# Side-chain replacements in a nanobody against ribosomal protein uL29

The target is the bacterial large ribosomal subunit protein uL29: MDMTEIRQFNIEELLSKLKETRKEHMDLRFKKASMQLSDTTQIKKIKKDIARLETRLTELRFLKGDNDDASK

The starting nanobody, numbered sequentially rather than by an antibody scheme, is: QVQLQESGGGLVQPGGSLRLSCAASGSISSIIAMGWYRQPPGKQREWVATISKRGRTEYADSVKGRFAISRDNAKNTVYLQMNDLKPEDTAVYYCNAISDTSNSWGQGTQVTVSS

Predicted structure:
Amino acid sequence: MDMTEIRQFNIEELLSKLKETRKEHMDLRFKKASMQLSDTTQIKKIKKDIARLETRLTELRFLKGDNDDASK
Amino acid sequence: QVQLQESGGGLVQPGGSLRLSCAASGSISSIIAMGWYRQPPGKQREWVATISKRGRTEYADSVKGRFAISRDNAKNTVYLQMNDLKPEDTAVYYCNAISDTSNSWGQGTQVTVSS
């Protein structure tokens, strides 16, 4: 998942995508713990995706809060 | 829903300038930020610039120093001033608006940089 794709999500979409991606991360961790995961690079990739989504969500929430402060 | 209308595209020589406009209407009070994307011929859409209601700006590295995004809140309009245009800037330029619950796009305006 690249940043051009992530920039296009609104806040509701980011929250939904984070929920999905965090579930995938938990499923991969379960497979690893059960010795069912042959490609552990998937865990690294999913962690990077979560970090990018969280960063973007923080950016949008900051901009929304900053807009509200200006109107005070 | 937010409606976006772009204008200002056209044909320009390398080194020339154009100013794009994007007028927003509808549920504009919920908009967090507006910006511009572009789609070069045969390539994927790429981000260009973003501006918040407060006027915070961000640019892609490829356009920093040449493009300037601005807004007129009284007119609910965002502008993209494009200077020192290059052939690689040729693309359909799309206006974008993001809110909590929506992601709105304009129809696009063609910019062609050619000698």

All structures and outcomes here are computed predictions, and none has been measured in the laboratory.

## CDR3 and the target's Gln8 to Glu13

D100T+N103Q leaves a weaker predicted binder than the starting design, which remains the incumbent, the best design so far. In that design, the binder's Asp100 forms backbone hydrogen bonds with the target's Ile11 and Glu12 and a salt bridge with its Lys64, while Asn103 hydrogen-bonds to the backbone of target Gln8. The variant cannot be placed reliably, and the two replacements cannot be judged separately.

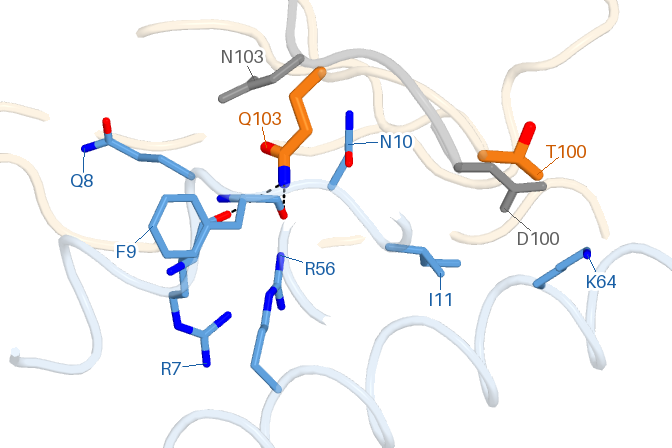
D100T+N103Q near target Gln8, Ile11 and Lys64, with old side chains in gray, new ones in orange and target residues in blue. Only one of the repeated predictions is pictured each time, with dashes for its possible hydrogen bonds; the text counts only contacts that most of the models share.

Following S99H, the nanobody is predicted to bind about as strongly as before. Histidine, like serine, only grazes the target's Asn10 and Ile11. Binder Asn103 gains a hydrogen bond to target Glu13 without evident benefit, and the incumbent stands.

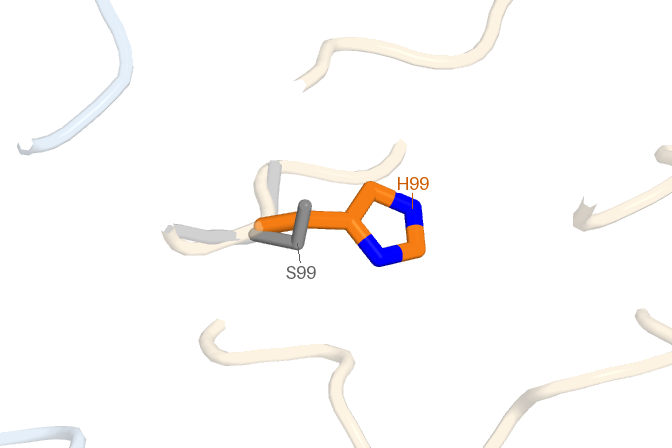
S99H, with no target residue near enough to be drawn.

Following D100L, the modelled complex is less stable, and Asp100 stays. No dependable pose emerges. Leucine could offer the same backbone hydrogen bonds, but it cannot pair with the positive charge of target Lys64, which may explain the loss.

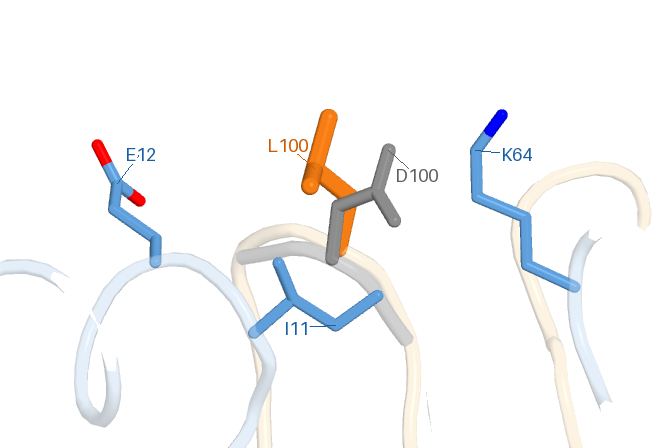
D100L beside target Ile11, Glu12 and Lys64.

According to the prediction, D100N makes the binder worse at holding the target, and it is set aside. The pose is again uncertain. Asparagine preserves the size and polarity of aspartate without its charge, which suggests that the negative charge itself matters near target Lys64.

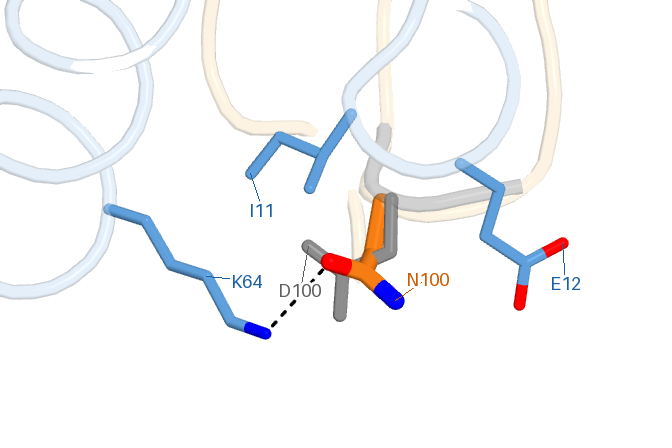
D100N beside target Ile11, Glu12 and Lys64.

T101L leaves a roughly equal predicted binder, so the incumbent keeps Thr101. Both residues make a backbone hydrogen bond to target Asn10 and rest against Glu12. These contacts apparently need neither the threonine hydroxyl nor a larger hydrophobic group.

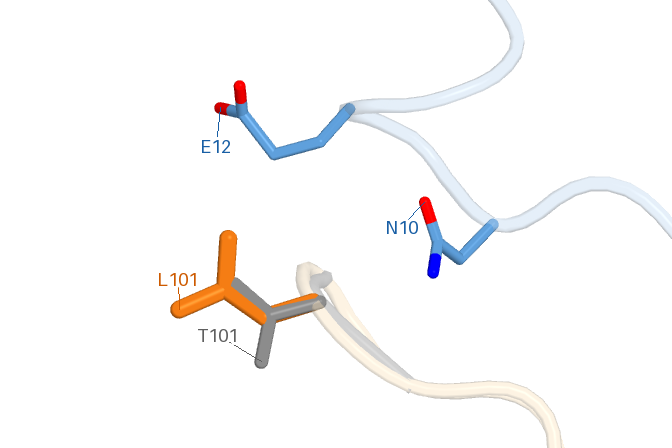
T101L beside target Asn10 and Glu12.

Following D100E, the nanobody is predicted to bind more strongly, and this design becomes the incumbent. Glutamate keeps the backbone hydrogen bonds to target Ile11 and Glu12 and the salt bridge to Lys64, while its packing moves from Lys64 to Ile11. The extra methylene plausibly supplies hydrophobic contact without giving up the charge that leucine and asparagine lack.

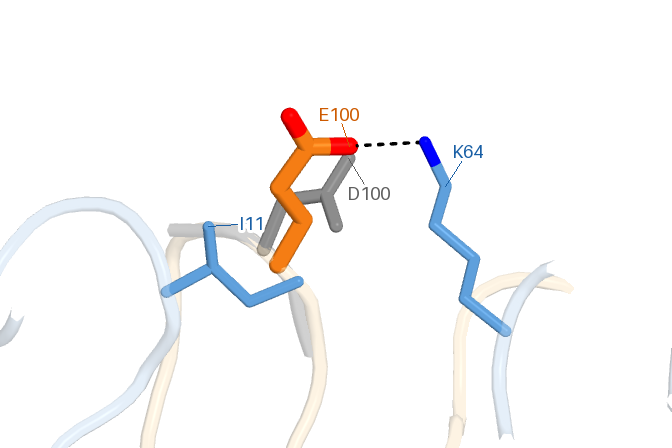
D100E with target Ile11 and Lys64.

Following I98E, the modelled complex is far less stable, and the replacement is discarded. Binder Ile98 lies against the target's Gln8, Asn10 and Leu60, whereas the variant finds no reliable placement. A carboxylate is costly to shield from water, and probably suits this close-packed site poorly.

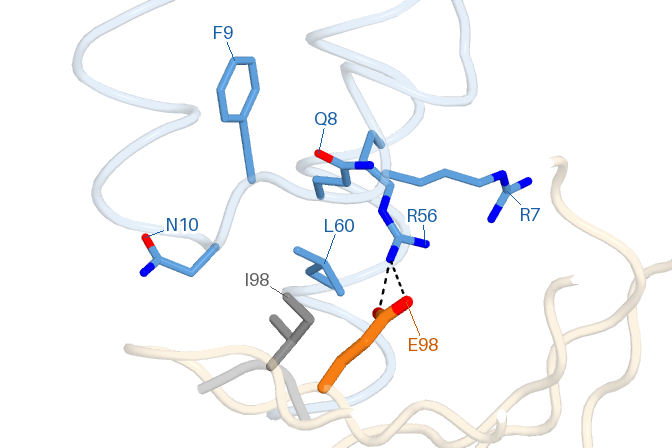
I98E among target Gln8, Asn10 and Leu60.

According to the prediction, N103A makes the binder no better or worse at holding the target, and the incumbent is unchanged. Alanine loses the hydrogen bond to the backbone of target Gln8 and merely brushes Gln8 and Asn10. Elsewhere, binder Ser52 settles against target Leu63. The lost bond seems either dispensable or compensated.

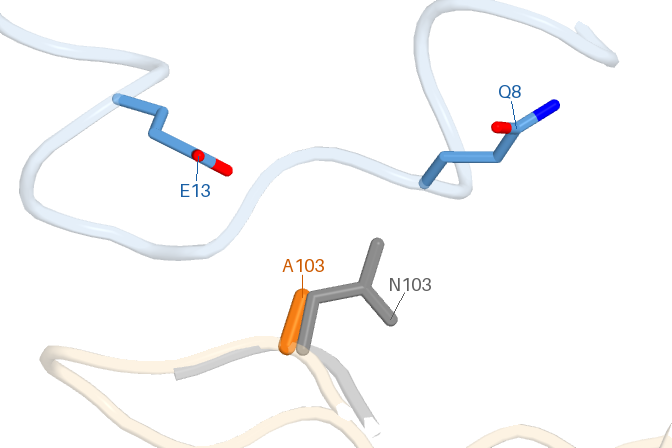
N103A near target Gln8 and Glu13.

I98R+S99A leaves a much weaker predicted binder, and neither replacement is kept. The model no longer positions the nanobody with confidence. Ser99 has little contact to lose and tolerates histidine, so the likelier cause is arginine disrupting the packing of Ile98 on target Gln8, Asn10 and Leu60, although this design does not isolate it.

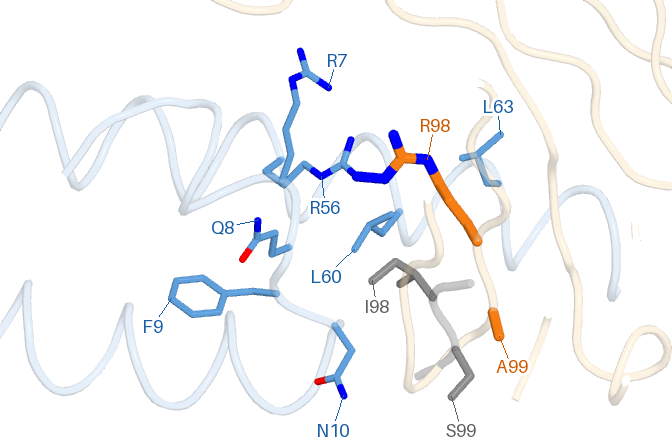
I98R+S99A near target Gln8, Asn10 and Leu60.

## CDR2 at the target's Asp66 and Asn67, with CDR3 positions

Following K53G+N103S, the nanobody is predicted to bind more strongly, and both replacements enter the incumbent. In CDR2, Lys53 packs against target Asn67, whereas Gly53 makes a backbone hydrogen bond to it. Binder Arg54 gains such a bond too, and Ser52 comes to rest on target Leu63. In CDR3, Ser103 preserves the hydrogen bond to the backbone of target Gln8. Glycine may let CDR2 fit more closely, but neither replacement can be credited alone.

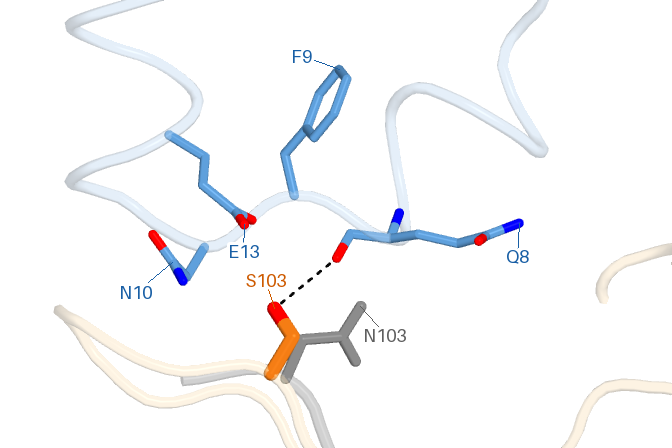
N103S, one of the paired replacements, near target Gln8, Asn10 and Glu13.

Following R54A+S102Y, the modelled complex is more stable, and this design takes over as the incumbent. Binder Ala54 gives up arginine's salt bridge to target Asp66 and its contact with Ala70, but still packs on Asp66 and keeps the backbone hydrogen bond to Asn67. Tyr102, like the serine before it, hardly meets target Asn10. The contacts do not explain the gain or assign it to either replacement.

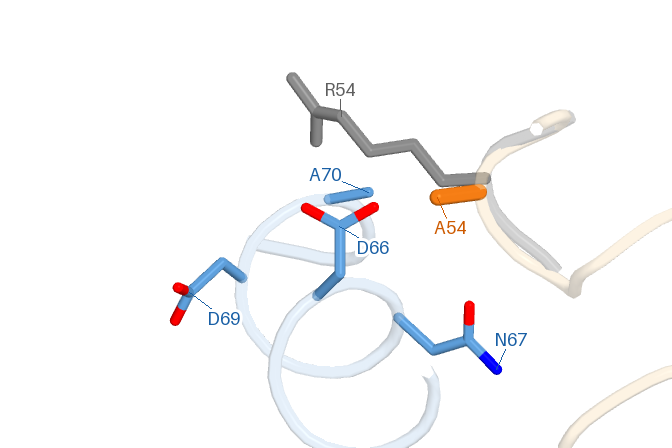
R54A, one of the paired replacements, beside target Asp66, Asn67 and Ala70.

According to the prediction, A54V makes the binder far worse at holding the target, so Ala54 stays. Valine still touches target Asp66 but loses the backbone hydrogen bond to Asn67, and a new one from binder Ile31 to Asn67 does not make up for it. Since the larger arginine can form the lost bond, the likely difficulty is valine's branching next to the backbone.

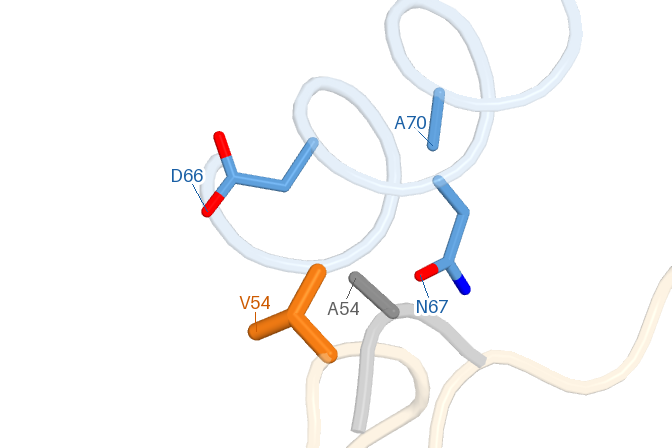
A54V beside target Asp66, Asn67 and Ala70.

## CDR1 near the target's Leu63 to Asn67, with a CDR3 position

I31R leaves a much weaker predicted binder and is not adopted. Binder Ile31 makes only marginal contact with target Asn67, yet the variant has no trustworthy pose. So slight a contact does not account for the loss, though a long, charged side chain might disturb CDR1 or crowd the target.

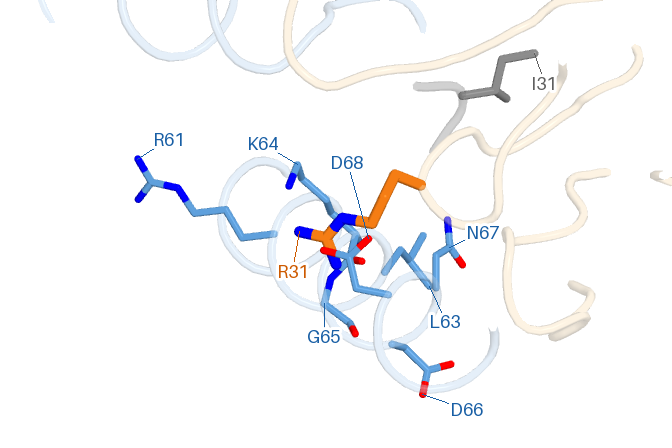
I31R, laid onto the incumbent's pose, near target Lys64, Asp66 and Asn67.

Following I32T+S103Y, the nanobody is predicted to bind far more weakly, and the incumbent stands. Binder Ile32 packs against the target's Ile11, Leu63 and Lys64 and makes a backbone hydrogen bond to Asn67, while Ser103 bonds to the backbone of target Gln8. The variant's placement is uncertain. Threonine offers less hydrophobic surface and tyrosine needs much more room than serine, so either or both could be responsible.

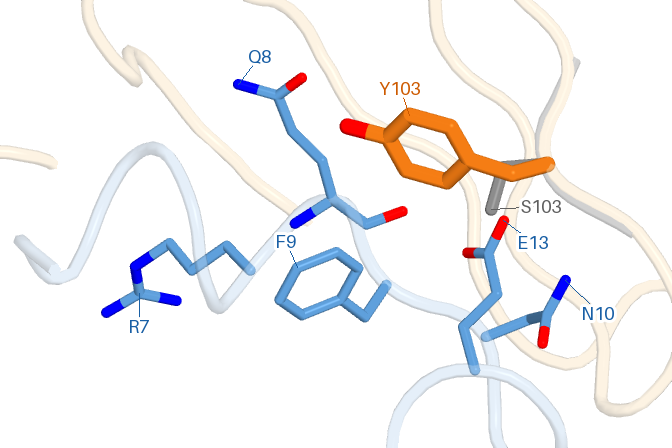
S103Y, one of the paired replacements, laid onto the incumbent's pose near target Gln8, Asn10 and Glu13.

## The serines at binder positions 52 and 99

Following S52D, the modelled complex is far less stable, and Ser52 is retained. Aspartate still lies against target Leu63, but the pose shifts. Binder Ile32 and Gly53 lose their backbone hydrogen bonds to target Asn67, and Ala54 leaves Asp66. A charge pressed against leucine plausibly displaces CDR1 and CDR2 together.

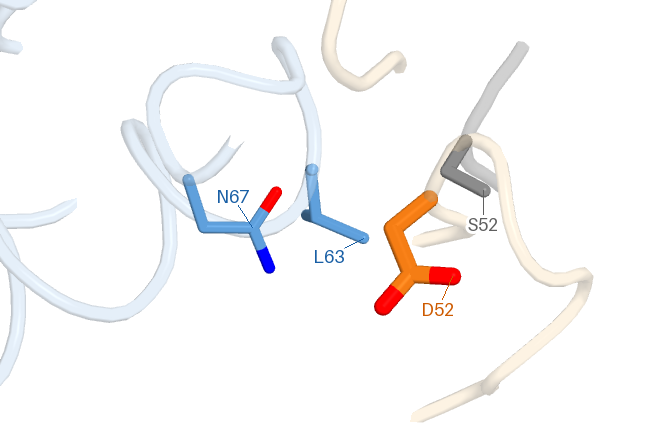
S52D with target Leu63 and Asn67.

According to the prediction, S99G makes the binder about equally good at holding the target, and Ser99 remains. Glycine skims target Asn10 and Ile11 just as serine and histidine do, suggesting that this side chain contributes little.

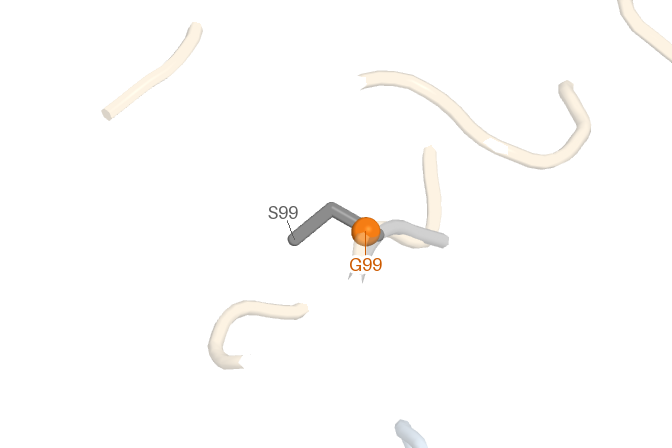
S99G, with no target residue within drawing distance.

## What the target asks of a binder

The best design carries K53G+R54A+D100E+S102Y+N103S. It is predicted to bind far better than the starting nanobody, with moderate confidence in the modelled interface.

Its sequence is: QVQLQESGGGLVQPGGSLRLSCAASGSISSIIAMGWYRQPPGKQREWVATISGAGRTEYADSVKGRFAISRDNAKNTVYLQMNDLKPEDTAVYYCNAISETYSSWGQGTQVTVSS

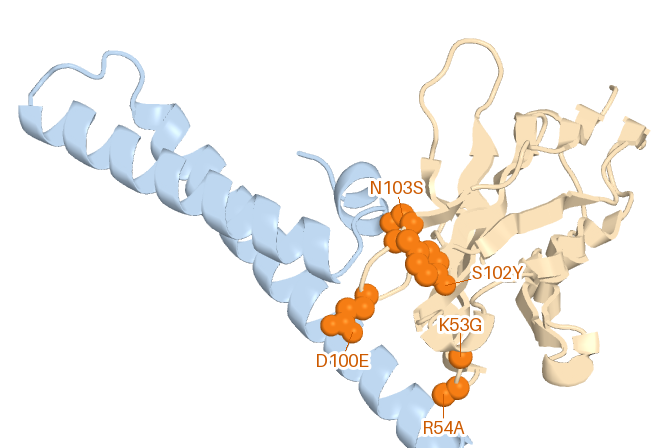
The final complex, with the target in pale blue, the binder in pale orange and side chains that differ from the start as orange spheres.

In CDR3, the predictions favor a hydrophobic residue at 98 against target Gln8 and Asn10, and an acidic one at 100. Glutamate is preferred there, packing on target Ile11 while its backbone bonds to Ile11 and Glu12, although its salt bridge to Lys64 is absent from the final model. Position 101 bonds to target Asn10 through its backbone and accepts threonine or leucine. Position 99 is permissive, and serine, alanine or asparagine can serve at 103.

In CDR1 and CDR2, the predictions favor keeping Ile31, Ile32 on the target's Ile11, Leu63 and Lys64, and a small, neutral residue at 52 against Leu63. Gly53 and Ala54, each introduced as part of a pair, join Ile32 in making backbone hydrogen bonds to target Asn67.

Several untested positions complete the modelled interface. Binder Arg56 packs on target Phe62 and pairs with Asp66, and binder Glu58 pairs with target Arg7 despite the nearby like charge of Glu59. The framework's Tyr37, Trp47 and Trp105 together cover the target's Thr4, Arg7 and Gln8.

The predictions argue against losing the negative charge at binder position 100, placing a charge at 98, or introducing aspartate at 52, valine at 54 or arginine at 31. Threonine at 32 and glutamine or tyrosine at 103 also warrant caution, though each is tested only alongside another replacement.